The surface covered by this binder is mostly helical, with a short loop at one edge. It mixes aliphatic and aromatic side chains with polar and charged ones, and it belongs to a TusA family sulfurtransferase from a Bacteroidales bacterium.

The target sequence: MIIVDTRQEKVIHPLIIALEAYFTTPKGKYLEIVFESNTDFGHLKDYLSSRSIGFREIYTGNELRLQVQKKNQG

The starting design, a 90-residue minibinder: NSPAEIAEEARNQAVINALPAILEALLAALKKGIRIRAADEIIADLKDQIKDLEKKAKKLKNKKQLKQVKKLKKIFKEVKKYAKIVKANN

Folding the sequences together gives this model.
């Protein structure tokens, strides 16, 4: 599983890091994205839902984690 | 309006609310000349989402959502402009 932590990036917005990670993840592989901001987390969820992409939400302490499998469609 | 139409309108509104954050973040990065892996794929998907939002707002005859989509289109045009500039500076 590929893990991308958006919390430490200072140059590129967390939402853009998340989308870059999703589109560059190989088909069928699992991606986990870690957020600090509830707002950014929510926007990504709404984005993925609008594309009918299933995901899991994991809340561990102050961490917001989204797990998604890259669609097998080209 | 039927319950199904109300639910579709709410889903459409949620996407309309999320896209400005994504579009503005992308535009800011591109204006700084930052290269984003898979930028073409992200931009293509955003175009399709805006097109889908407009189609749904038209079907629902929701003038407020159509106005919001018009604003999204303006930001998206700027995103395309700067994405082209970043590619040309390669």
């Amino acid at each position: 599983m590929i893990i991308v932590d958006t919390r430490q990036e200072k140059v590129i917005h967390p939402l853009i890091i998340a989308l870059e990670a999703y589109f560059t993840t190989p088909k069928g592989k699992y991606l986990e994205i870690v957020f600090e901001s509830n707002t950014d987390f929510g926007h990504l969820k709404d984005y993925l839902s609008s594309r009918s992409i299933g995901f899991r939400e994991i809340y561990t302490g102050n961490e917001l984690r989204l797990q998604v499998q890259k669609k097998n469609q080209g | 309006n039927s319950p199904a139409e109300i639910a579709e309108e709410a889903r459409n509104q949620a996407v309309i609310n999320a896209l400005p954050a994504i579009l503005e973040a992308l535009l800011a990065a591109l204006k700084k000349g930052i290269r984003i892996r898979a930028a073409d794929e992200i931009i293509a998907d955003l175009k399709d989402q805006i097109k889908d939002l407009e189609k749904k707002a038209k079907k629902l005859k929701n003038k407020k959502q159509l106005k919001q989509v018009k604003k999204l289109k303006k930001i998206f045009k700027e995103v395309k402009k700067y994405a082209k500039i970043v590619k040309a500076n390669n």

Nothing here was measured at the bench; structures and binding effects alike are computational predictions. Each mutant was made from the working design, meaning the best one so far, and every edit was to the binder.

I42M changed an isoleucine in the binder's second helix that rested on target L19 and F23. Compared with the working design, its predicted binding was equivalent. Methionine kept both partners and reached target E20, but binder I22 lost target L15, so the changes may have cancelled out.

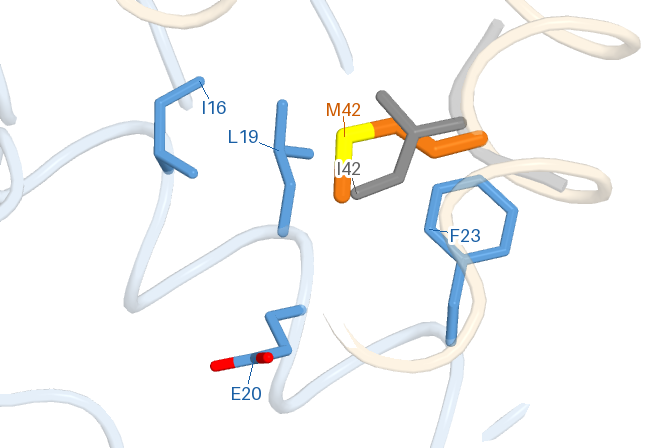
I42M, with the old side chain in gray, the new one in orange, and target I16, L19, E20 and F23 in blue. Here and below, any dashes link polar atoms that lie close in one sampled model; the text goes by what most predictions agree on, which may be fewer bonds.

A21E replaced a first-helix alanine lying against target H43. The modelled binder ended up binding about as well as before. Glutamate met the same histidine and binder L19 settled onto target Y47, but the new charge apparently found no useful partner.

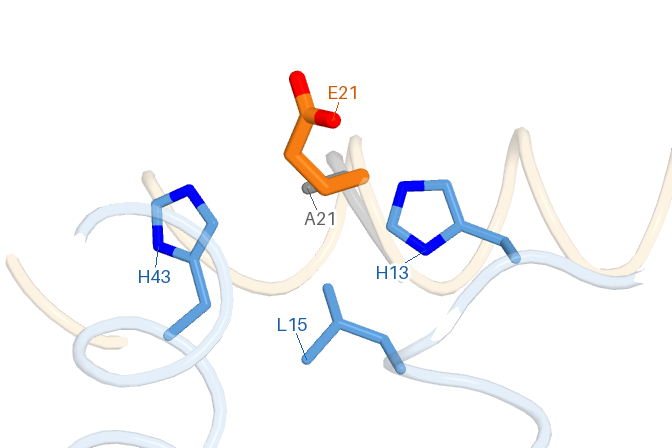
A21E beside target H13, L15 and H43.

I36S put serine in the binder's loop, where isoleucine had touched target I16. It was a predicted loss for binding. Serine traded that contact for a hydrogen bond to target E20, which binder A38 also reached, while binder D52 lost its salt bridge to target R51. A hydrogen bond competing with water was probably poor compensation for hydrophobic packing.

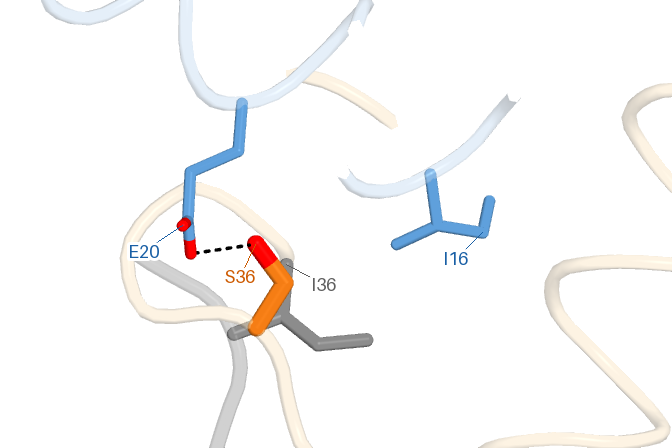
I36S with target I16 and E20.

A25S added a hydroxyl to a first-helix alanine facing target H13 and I16. Set against the working design, its computed binding was much the same. Serine kept both contacts, presumably being small enough for the same space, and binder L19 again met target Y47.

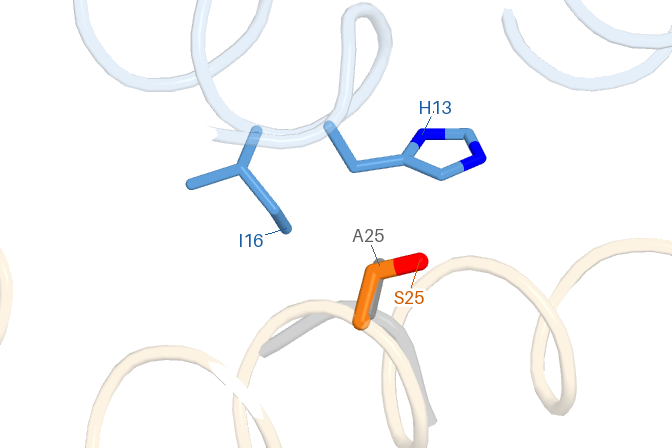
A25S facing target H13 and I16.

L19R swapped a first-helix leucine that only grazed target Y47. The binder came out binding worse in the prediction. Arginine leaned on that tyrosine, but binder A18, I22 and D52 parted from target H43, L15 and R51, respectively. Accommodating a long, charged side chain may have shifted the binder.

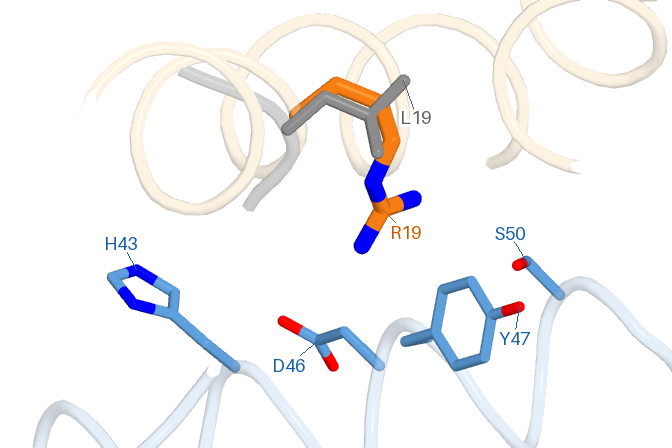
L19R among target H43, D46, Y47 and S50.

D48E lengthened a second-helix aspartate that just brushed target R51. The edit was predicted to be binding-neutral. Binder L19 picked up target Y47, but glutamate engaged R51 no more than aspartate had, suggesting a peripheral position.

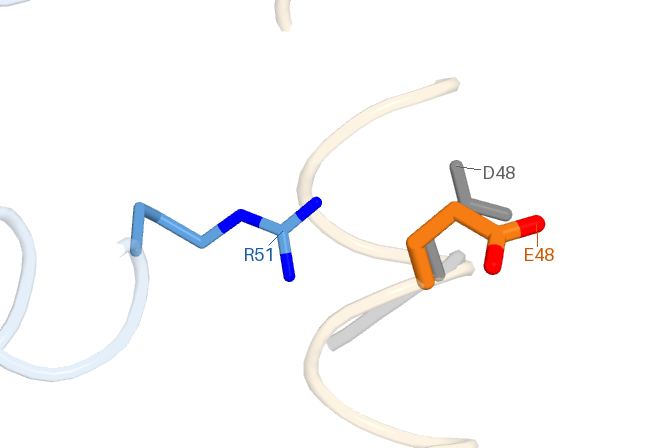
D48E near target R51.

A25R placed arginine where alanine sat against target H13 and I16. Next to the working design, its predicted binding was worse. Arginine kept both contacts and hydrogen-bonded to H13, yet the salt bridge from binder D52 to target R51 disappeared. Its bulk likely cost more than the new bond returned.

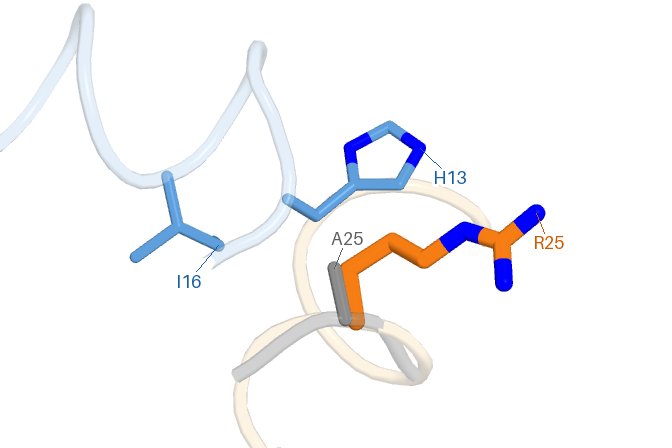
A25R with target H13 and I16.

Q49V replaced a second-helix glutamine that lay against target Y47 and R51 and hydrogen-bonded to target S50. The modelled binder ended up binding better, and this mutant became the working design. Valine kept Y47 and R51 without the hydrogen bond, while binder I22 lost target L15 and L19. Those losses do not explain a gain, though a compact nonpolar group may better suit the tyrosine ring and the arginine's hydrocarbon stem.

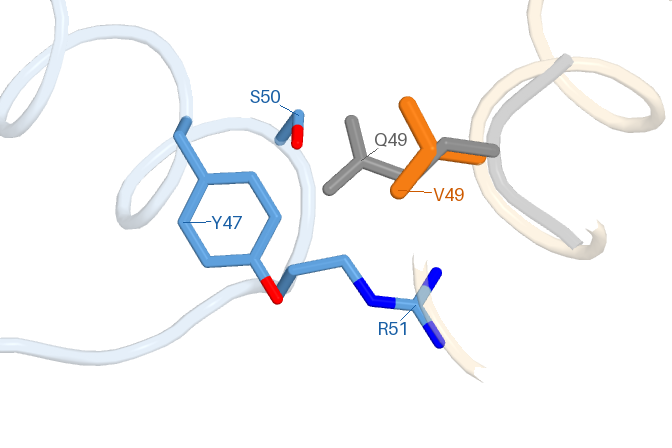
Q49V against target Y47, S50 and R51.

A25G and I42M came together, changing the alanine on target H13 and I16 and the isoleucine on target L19 and F23. The pair was a predicted gain for binding, and both joined Q49V in the working design. Glycine hardly reached the old partners, while methionine added target E20. Binder A14, L19 and I22 gained target D46, Y47 and L15, respectively, and binder A21 left target H43. Trimming position 25 may have let the first helix settle differently. However, I42M alone had been neutral before Q49V, and A25G was never tried alone, so the credit stayed with the pair.

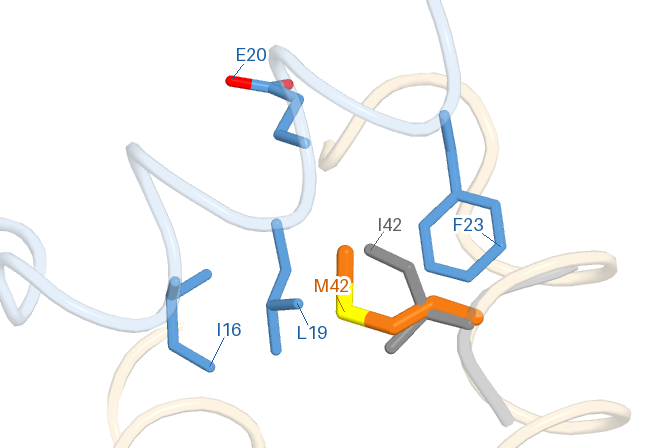
I42M with target I16, L19, E20 and F23.

L19Y introduced an aromatic ring where the binder's leucine now rested on target Y47. Weighed against the working design, its computed binding was far worse. The new tyrosine still touched Y47, but binder A14, I22 and L46 lost target D46, L15 and Y47, respectively. The rigid ring probably crowded a spot shared by both helices.

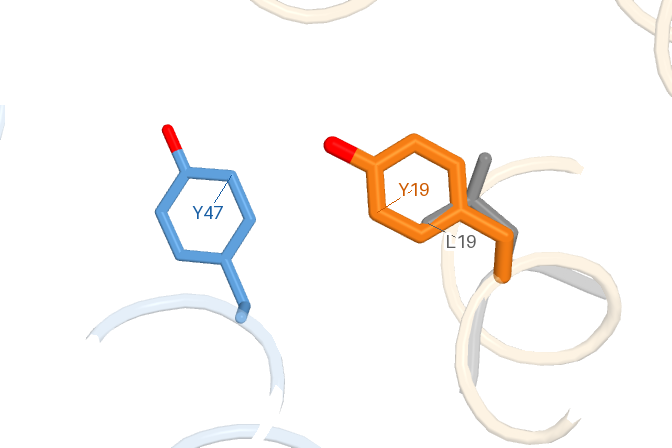
L19Y next to target Y47.

R35F exchanged a loop arginine that skimmed target E20. The binder was expected to bind about as well as before. Phenylalanine found no lasting partner, which likely explains the indifference. Nearby, packing on target E20 passed from binder R37 to A38, and binder M42 reached target I16.

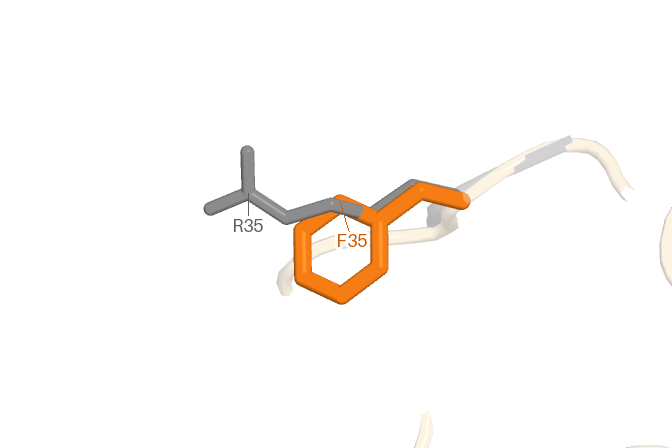
R35F, with no target residue close enough to be drawn.

L19M and L46V altered two leucines, one in each helix, that both touched target Y47. Together they were binding-neutral in the prediction. Both replacements stayed on the tyrosine, suggesting that flexible or compact hydrophobic side chains could do the same job.

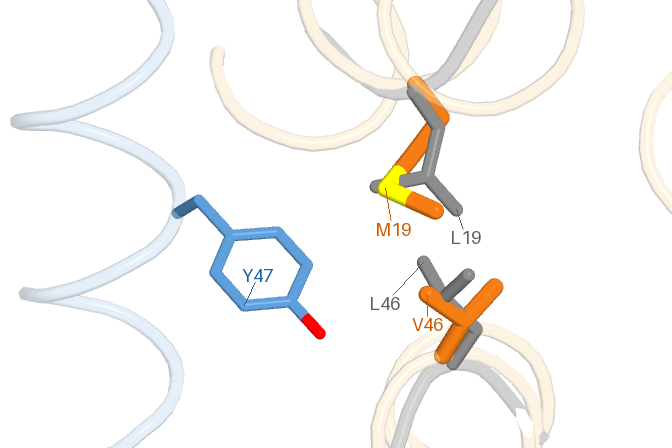
L19M and L46V around target Y47.

I22V shortened a first-helix isoleucine nestled among target L15, L19 and Y47. Relative to the working design, its modelled binding was worse. Valine held only target L19, so the missing carbon apparently supplied the reach needed to span this patch.

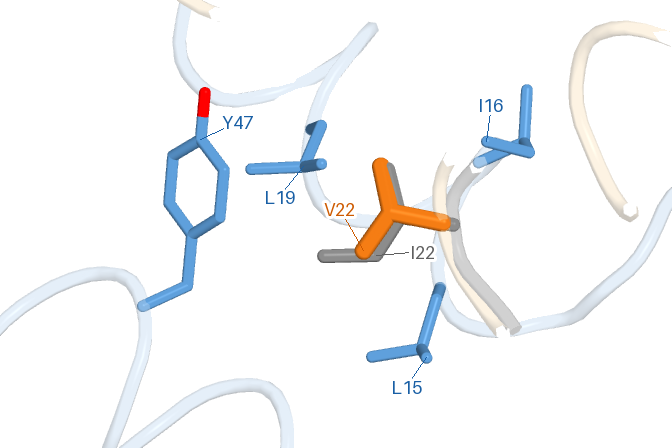
I22V among target L15, I16, L19 and Y47.

L19R and I22V were then combined, changing the leucine on target Y47 and the isoleucine on target L15, L19 and Y47. The binder ended up with far worse predicted binding. Valine again kept only target L19. Arginine touched target Y47 and hydrogen-bonded to S50, but sat close to the positive target R51. Elsewhere, binder A14 and L26 lost their contacts, A18 slid from target H43 to D46, binder A21 met H43, and binder K32 hydrogen-bonded to the backbone of target V11. Because the drop exceeded that of I22V alone, arginine evidently added to the damage, perhaps through repulsion and crowding.

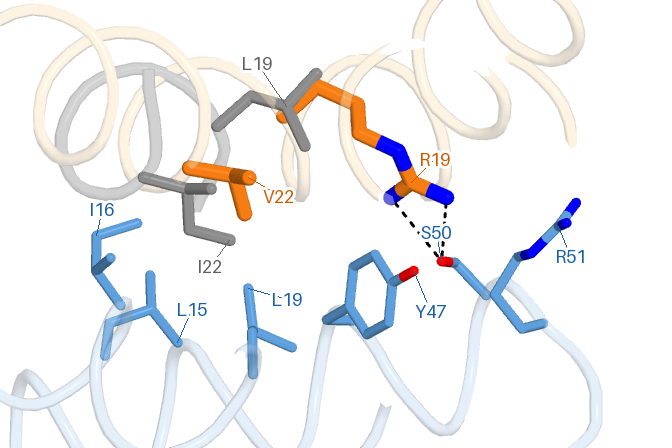
I22V and L19R with target L15, L19, Y47, S50 and R51.

L46F enlarged the second-helix leucine on target Y47. The edit was computed to be neutral for binding. Phenylalanine kept the tyrosine and added target L19, while binder M42 reached target I16. The contacts do not explain why the extra packing brought no benefit.

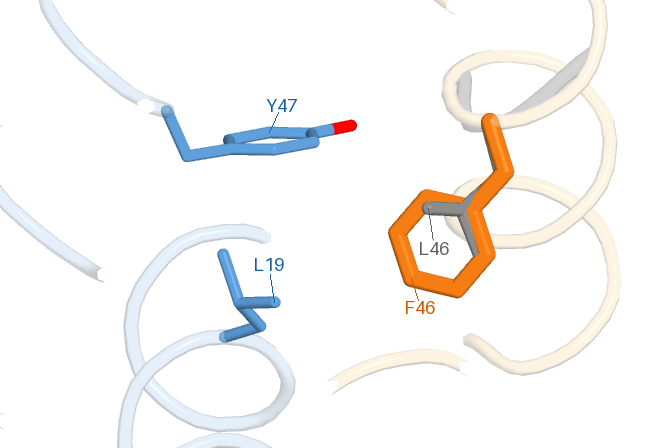
L46F beside target L19 and Y47.

D48E was tried on the updated working design, where the aspartate still only brushed target R51. Its predicted binding was judged equivalent. Glutamate's contact remained just as faint, again pointing to a position at the rim.

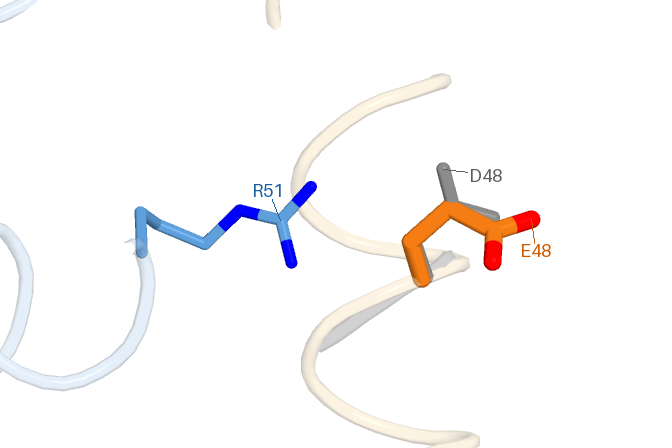
D48E alongside target R51.

I34F and V49Q changed a loop isoleucine on target I12 and the valine on target Y47 and R51. The modelled binder wound up binding worse. Phenylalanine added target V11 and glutamine regained its hydrogen bond to target S50, but binder D45 stopped packing against target R51 and binder L46 left target Y47. Undoing Q49V was the likely cause, although I34F was never tested separately.

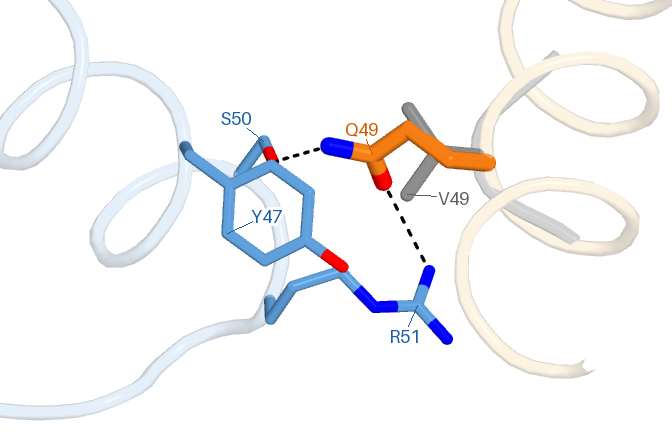
V49Q with target Y47, S50 and R51.

D45M replaced a second-helix aspartate that touched target F23 and R51, hydrogen-bonded to target Y47 and formed a salt bridge with R51. It was a large predicted loss for binding. Methionine lay against F23 and Y47 but made neither polar interaction, and binder L19, I22 and L46 all lost Y47. The aspartate probably held that tyrosine in place for its neighbors.

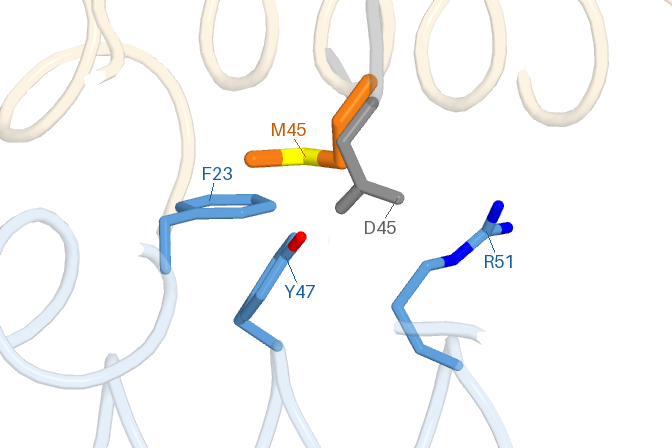
D45M among target F23, Y47 and R51.

The best design overall carried A25G, I42M and Q49V. It was predicted to bind far better than the start, with a confidently modelled interface.

Its sequence: NSPAEIAEEARNQAVINALPAILEGLLAALKKGIRIRAADEMIADLKDVIKDLEKKAKKLKNKKQLKQVKKLKKIFKEVKKYAKIVKANN

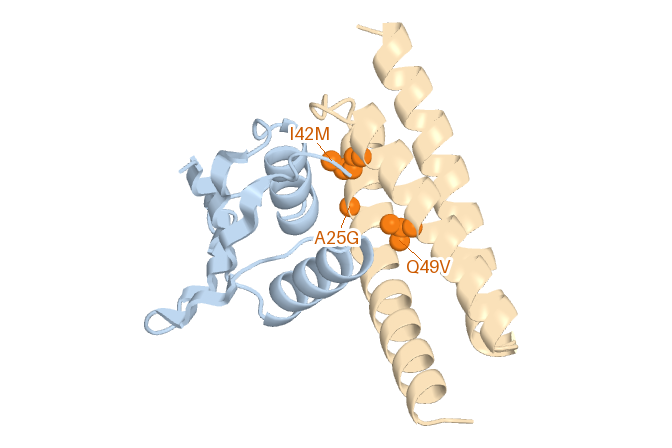
The whole final complex, with the target in pale blue, the binder in pale orange, and side chains that differ from the start as orange spheres.

For this target, the predictions favor hydrophobic packing around a polar anchor. That anchor is binder D45, whose carboxylate engages both target Y47 and R51. Around it they favor isoleucine at binder position 22 to span target L15, L19 and Y47, isoleucine at 36 to cover target I16, and valine over glutamine at 49. Binder position 19 suits leucine or possibly methionine, and 25 should stay small, with glycine doing best in company with M42. Position 46 accepts hydrophobic side chains of several sizes, while the edits at 21, 35 and 48 made little difference.

The predictions argue against arginine or tyrosine at binder position 19, arginine at 25, a shorter side chain at 22, and a nonpolar replacement for D45. They also discourage giving up hydrophobic contact to gain a hydrogen bond, as serine did at 36.